User: The target is anaphase-promoting complex subunit 10: MACSNLPDISSRGHWSASSSKHGYPPTKLIDSNPETFWQSDGQQPHHLSVQFNTRQSIHAIALYLDYEKDESYTPCKLLVFTGTNSRDMQLIRESDITSEPQGWIQLSLSDDLTALQAHFVRIELPLNFENGRDVRVRLAKILGPPPSREIFRNEHILPFTSAEFYTYDSFR

The starting nanobody, numbered sequentially along its chain, is: QLQLVESGGGLVQAGGSMRLSCAASRNSNLLYMGWHRQAPGKQRELVAKILVRYPNYADSVKGRFTISRDNTKNTVYLQMNSLKVEDTAVYYCAAGGGSDEWDYWGQGTQVTVSS

All structures and outcomes here come from computation, not from experiment.

In the first round, would you keep or drop valine in place of the binder's Ser28?

Model: Drop it; predicted binding suffers. Ser28, in CDR1, has no stable contact with the target, yet the valine variant cannot be placed with confidence. The contacts don't explain why.

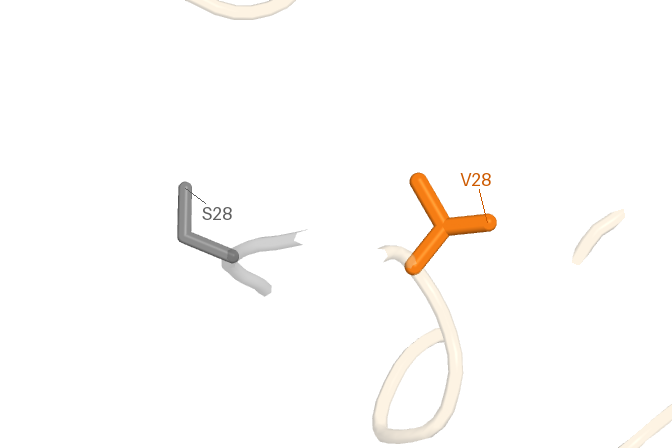
Valine (orange) in place of Ser28 (gray), overlaid on the parent's pose, with no target residue (blue in other close-ups) near enough to draw. In every panel, a dashed line is a polar contact in that particular model; the text goes by what most predictions agree on, which may be fewer bonds.

User: How would you describe the impact of aspartate in place of Gly97?

Model: Positive, most likely: predicted binding improves, and this becomes the parent. The CDR3 glycine grazes target Ser86 and Met89, while aspartate grazes target Arg87. Binder Ser99 gains a backbone-to-backbone hydrogen bond with target Ser86, which may outweigh the salt bridge that binder Glu101 loses with Arg87.

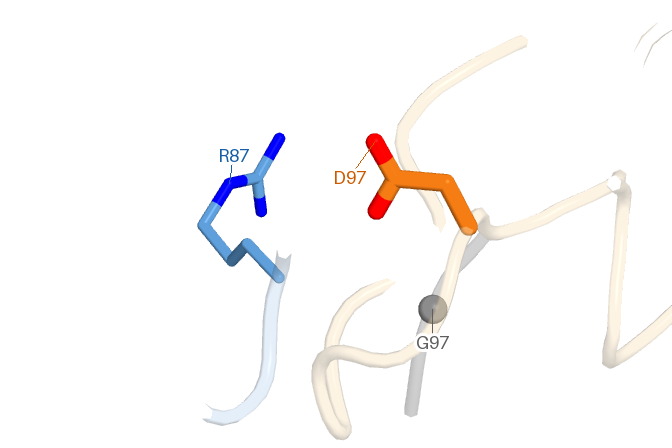
Aspartate in place of Gly97, with target Arg87.

User: What verdict would you give tryptophan in place of Val52?

Model: Unfavourable; modelled binding goes down. The CDR2 valine only brushes target Leu79, Phe81 and Leu91. Tryptophan rests against Leu91, but the bond between binder Ser99 and target Ser86 disappears, so the bulk may shift the binder.

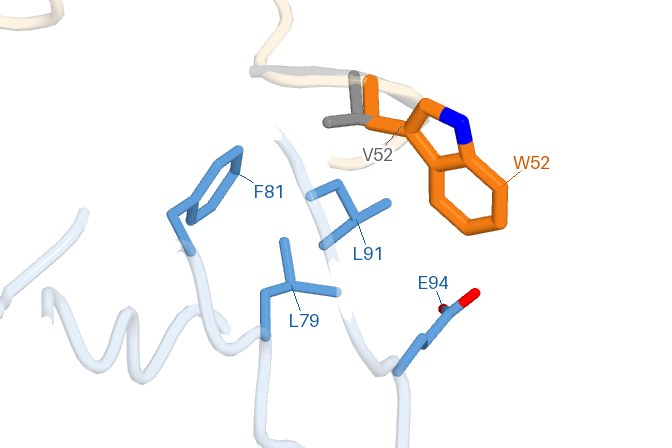
Tryptophan in place of Val52, with target Leu79, Phe81, Leu91 and Glu94.

User: Would you keep or drop methionine in place of Tyr54?

Model: Drop it; predicted binding suffers badly. This CDR2 tyrosine hydrogen-bonds to target Lys77 and Glu94 and lies against Lys77, Leu79, Pro126 and Leu127. Methionine yields no reliable pose, plausibly because it offers neither a flat ring nor a hydroxyl.

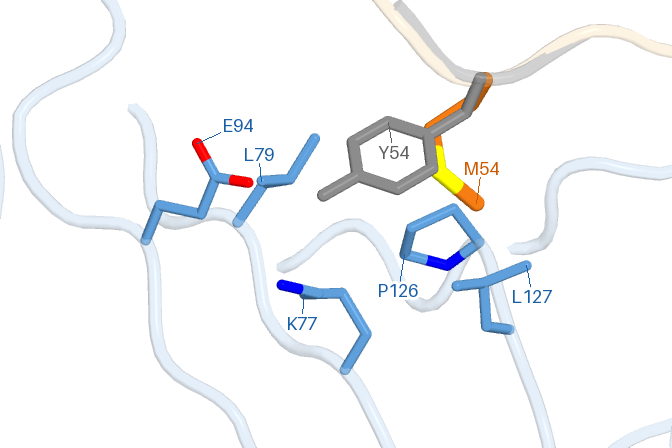
Methionine in place of Tyr54, overlaid on the parent's pose, with target Lys77, Leu79, Glu94, Pro126 and Leu127.

User: What is the impact of leucine in place of Arg53?

Model: Strongly negative, by prediction. Arg53, in CDR2, forms a salt bridge with target Glu94, despite the nearby positive charge of target Lys77. Uncharged leucine cannot make that bridge, which may be why its complex is uncertain.

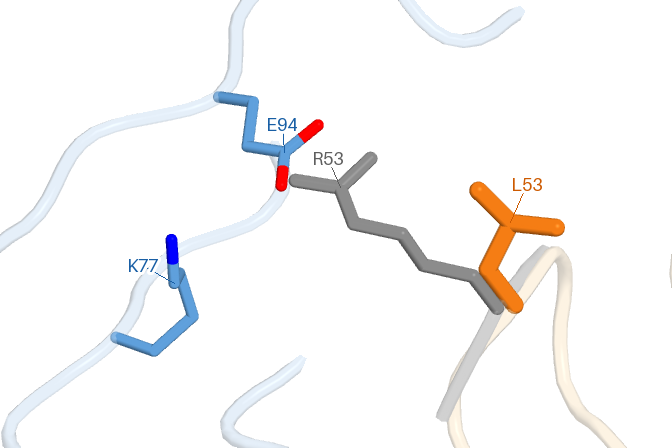
Leucine in place of Arg53, overlaid on the parent's pose, with target Lys77 and Glu94.

User: What is your verdict on tryptophan in place of Leu51?

Model: Unfavourable; computed binding falls sharply. Leu51, in CDR2, nestles among target Pro45, Leu79 and Glu124. With tryptophan no dependable arrangement emerges, suggesting that the space is too tight for a double ring.

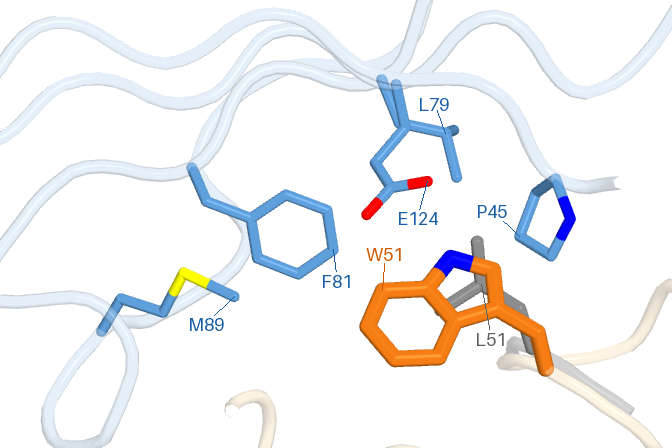
Tryptophan in place of Leu51, with target Pro45, Leu79, Phe81, Met89 and Glu124.

User: Would you keep or drop serine in place of Asn56?

Model: Either way; predicted binding hardly shifts, and the parent stays. Both residues sit against target Gln44 from CDR2, and serine adds a hydrogen bond to its backbone. Binder Glu101 regains its salt bridge with target Arg87, while binder Leu51 loses contact with target Leu79. These changes may cancel.

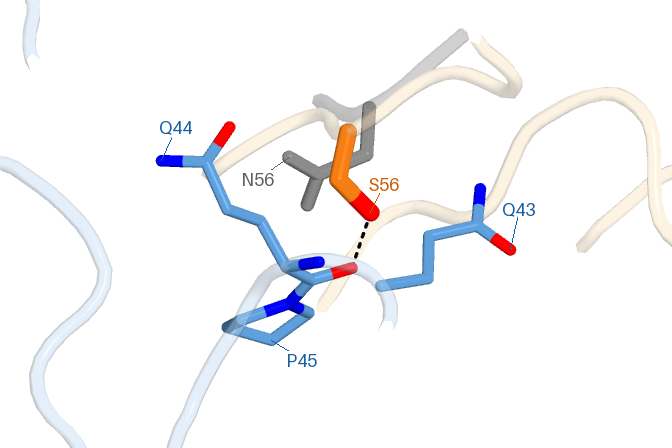
Serine in place of Asn56, with target Gln43, Gln44 and Pro45.

User: How would you describe the impact of lysine in place of Tyr54?

Model: Very negative, most likely, with no trustworthy pose predicted. Lysine could in principle pair with target Glu94, but it removes the ring that covers target Leu79, Pro126 and Leu127, and it may repel target Lys77.

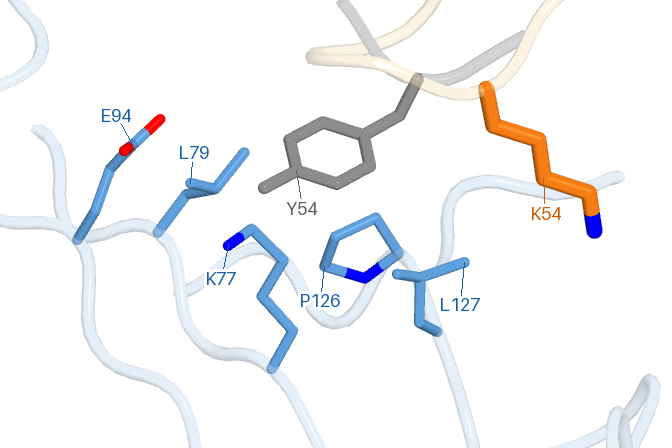
Lysine in place of Tyr54, with target Lys77, Leu79, Glu94, Pro126 and Leu127.

User: What verdict would you give tyrosine in place of Arg53?

Model: Unfavourable; expected binding drops steeply, and the binder's placement becomes uncertain. Tyrosine can donate a hydrogen bond but, like leucine, has no positive charge for target Glu94. That points to the salt bridge as important.

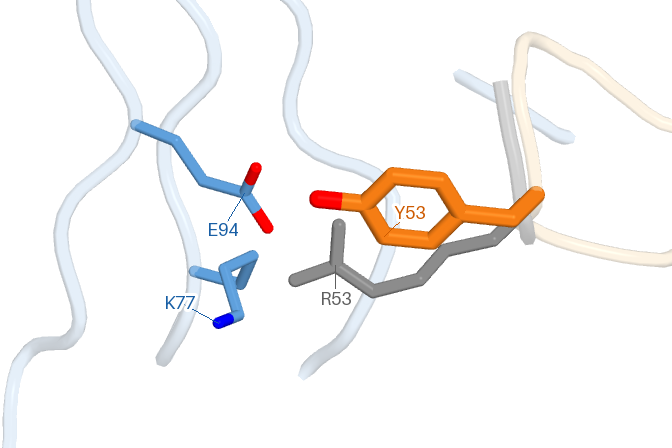
Tyrosine in place of Arg53, overlaid on the parent's pose, with target Lys77 and Glu94.

User: Would you keep or drop asparagine in place of Gly98?

Model: Either way; modelled binding is about level, so the parent keeps glycine. This CDR3 position trades a hydrogen bond from its backbone to target Arg122 for one to target His47. Binder Leu31 loses its packing with target Phe81 and Met89, as does binder Leu51 with target Pro45. The contacts don't show why this costs so little.

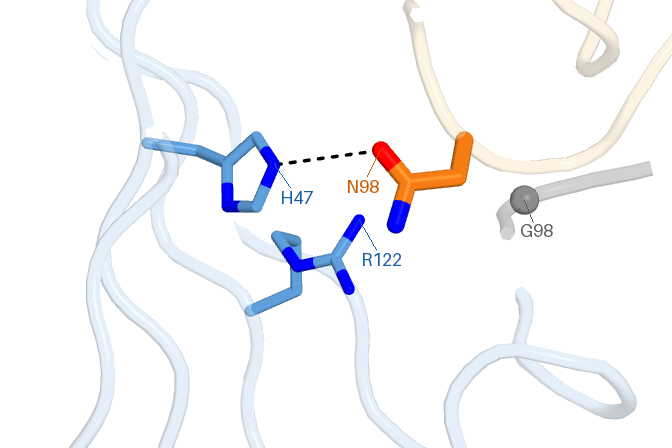
Asparagine in place of Gly98, with the parent overlaid on the new pose beside target His47 and Arg122.

User: What is the impact of tryptophan in place of Tyr54?

Model: Heavily negative, by prediction, with no convincing pose. An aromatic ring alone appears insufficient: tryptophan is larger and lacks the hydroxyl with which tyrosine can bond to both Lys77 and Glu94 on the target.

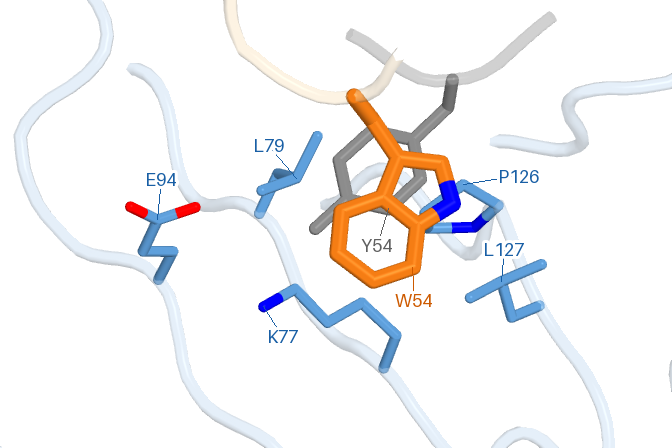
Tryptophan in place of Tyr54, with target Lys77, Leu79, Glu94, Pro126 and Leu127.

User: And your verdict on arginine in place of Tyr54?

Model: Unfavourable; predicted binding goes far down, again without a reliable pose. Arginine offers hydrogen bonds but would bring positive charge toward target Lys77. Together, the mutations here suggest that the site needs tyrosine's combination of shape and hydroxyl.

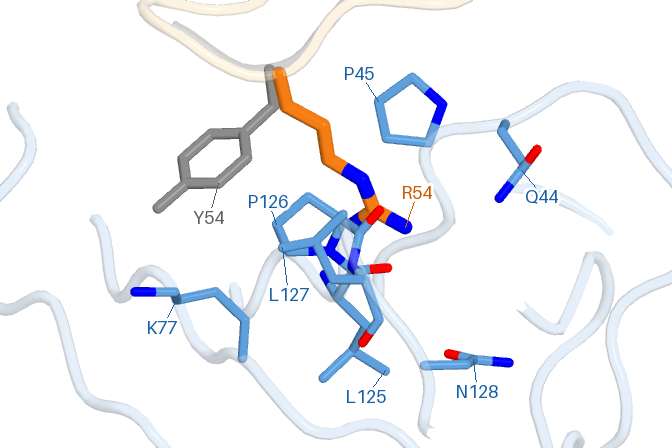
Arginine in place of Tyr54, overlaid on the parent's pose, with target residues including Lys77, Pro126 and Leu127.

User: Would you keep or drop valine in place of Asn56?

Model: Drop it; computed binding suffers. Valine leans on target Gln44 as asparagine does. Binder Asn29 gains a hydrogen bond to the backbone of target Met89, but binder Ser99 loses its bond to target Ser86. The branched side chain may alter how the binder sits.

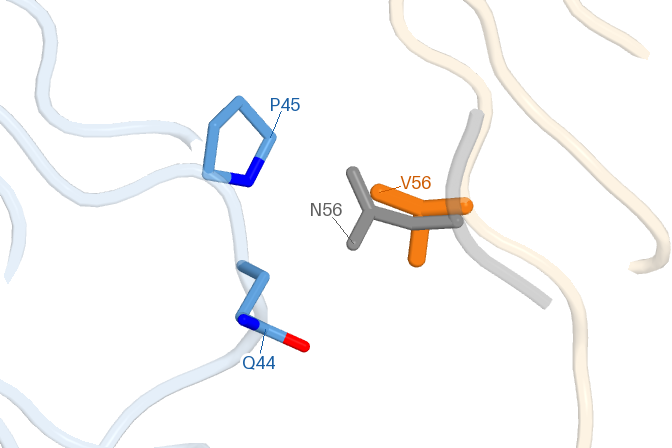
Valine in place of Asn56, with target Gln44 and Pro45.

User: How would you describe the impact of phenylalanine in place of Asp97?

Model: Strongly positive for predicted binding, and this becomes the parent. Where aspartate only skims target Arg87, phenylalanine packs against it, and its backbone hydrogen-bonds to target Arg122. Aromatic rings suit arginine's flat, charged end, which may explain part of the gain. Binder Tyr32 adds packing with target Glu124, and binder Lys49 bonds to target Gln43. Binder Ser99 exchanges its bond to target Ser86 for one to the Gln43 backbone.

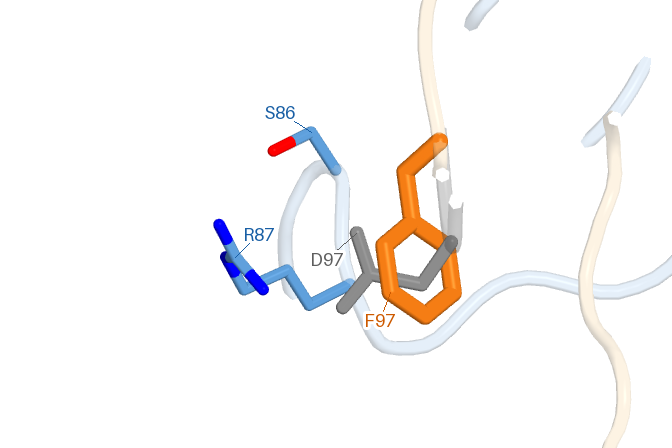
Phenylalanine in place of Asp97, with the earlier binder overlaid on the new pose beside target Ser86 and Arg87.

User: What verdict would you give tyrosine in place of Lys49?

Model: Unfavourable; modelled binding falls a long way. This CDR2 lysine hydrogen-bonds to target Gln43 and the Gln44 backbone. Tyrosine keeps only the latter bond, while pressing against target Gln44 and Pro45. Binder Glu101 recovers its bridge with target Arg87, but binder Leu51 and Ser99 lose contacts with target Leu79 and His47, respectively. The ring may crowd a spot that suits a slender, polar side chain.

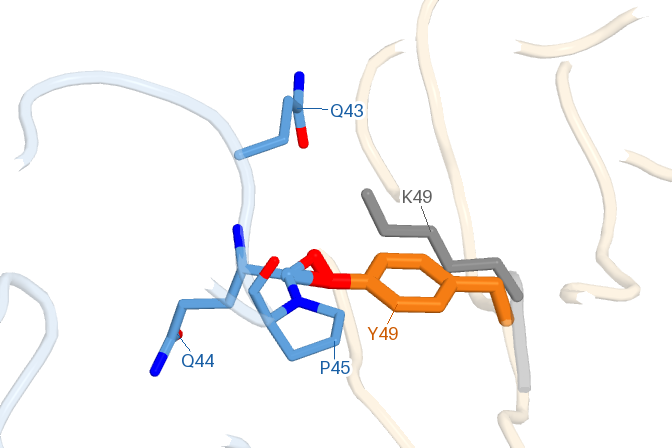
Tyrosine in place of Lys49, with target Gln43, Gln44 and Pro45.

User: On this parent, would you keep or drop serine in place of Asn56?

Model: Drop it; predicted binding suffers greatly. Serine again keeps the contact with target Gln44 and bonds to its backbone. Now, however, binder Lys49 loses its bond to target Gln43, and binder Ser99 loses those to the backbones of target Gln43 and Pro45. A mutation that is neutral alongside Asp97 seems to disturb the network present with Phe97.

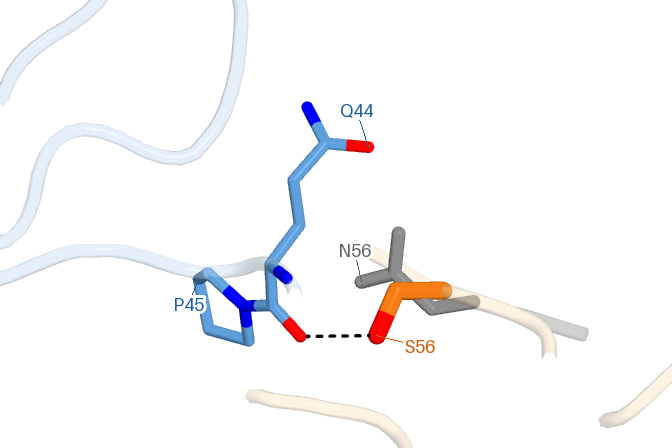
Serine in place of Asn56, with target Gln44 and Pro45.

User: What is the impact of glycine in place of Leu31?

Model: Negative, most likely; computed binding weakens. This CDR1 leucine covers the hydrophobic target residues Phe81 and Met89, whereas glycine makes no lasting contact. Binder Val52 gains packing with target Leu91, but binder Tyr32 loses packing with target Glu124, and binder Ser99 loses bonds to target Gln43 and His47. Removing the side chain may loosen the wider interface.

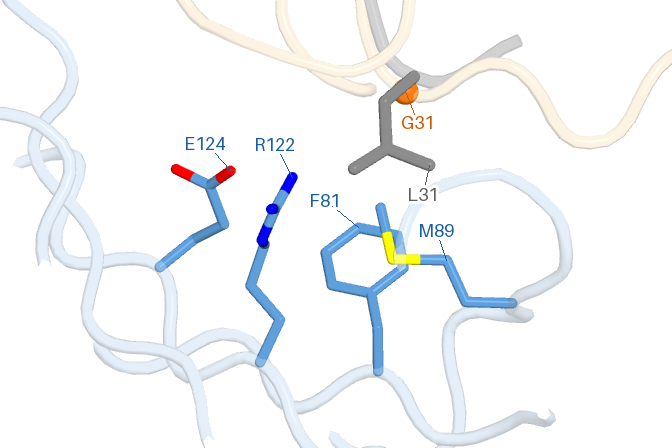
Glycine in place of Leu31, with target Phe81, Met89, Arg122 and Glu124.

User: Which design comes out best overall?

Model: The one with phenylalanine in place of the starting Gly97 as its only change. It has a confidently modelled interface and is predicted to bind far better than the start.

Its sequence is: QLQLVESGGGLVQAGGSMRLSCAASRNSNLLYMGWHRQAPGKQRELVAKILVRYPNYADSVKGRFTISRDNTKNTVYLQMNSLKVEDTAVYYCAAGFGSDEWDYWGQGTQVTVSS

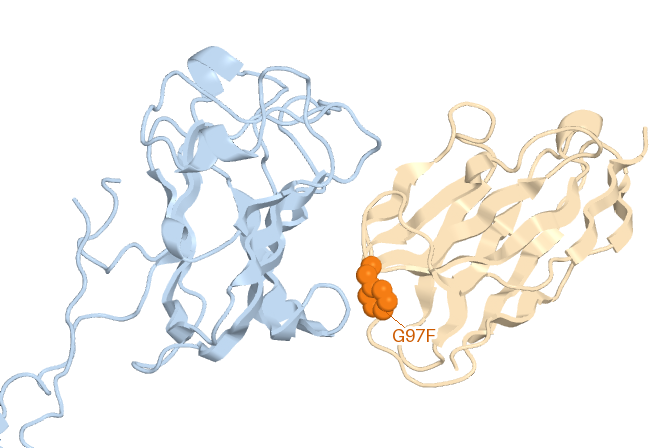
The whole final complex, with the target pale blue, the binder pale orange and its Phe97 side chain as orange spheres.

User: What does this target want from a binder?

Model: The predictions favour a closely fitted CDR2: tyrosine at 54 to bond with target Lys77 and Glu94 and cover the adjoining hydrophobic patch, arginine at 53 to pair with Glu94, a moderately sized leucine at 51, and lysine at 49 for target Gln43 and Gln44. Asparagine is the safest residue tried at binder position 56. In the other loops, they favour phenylalanine at 97 against target Arg87 and hydrophobic leucine at 31 against target Phe81 and Met89.

On the binder, they argue against large rings at 49, 51 and 52, losing the charge at 53, replacing Tyr54, and placing valine at 28 or glycine at 31. They also warn against adding a local contact at the expense of the hydrogen bonds around target Gln43, Pro45 and His47.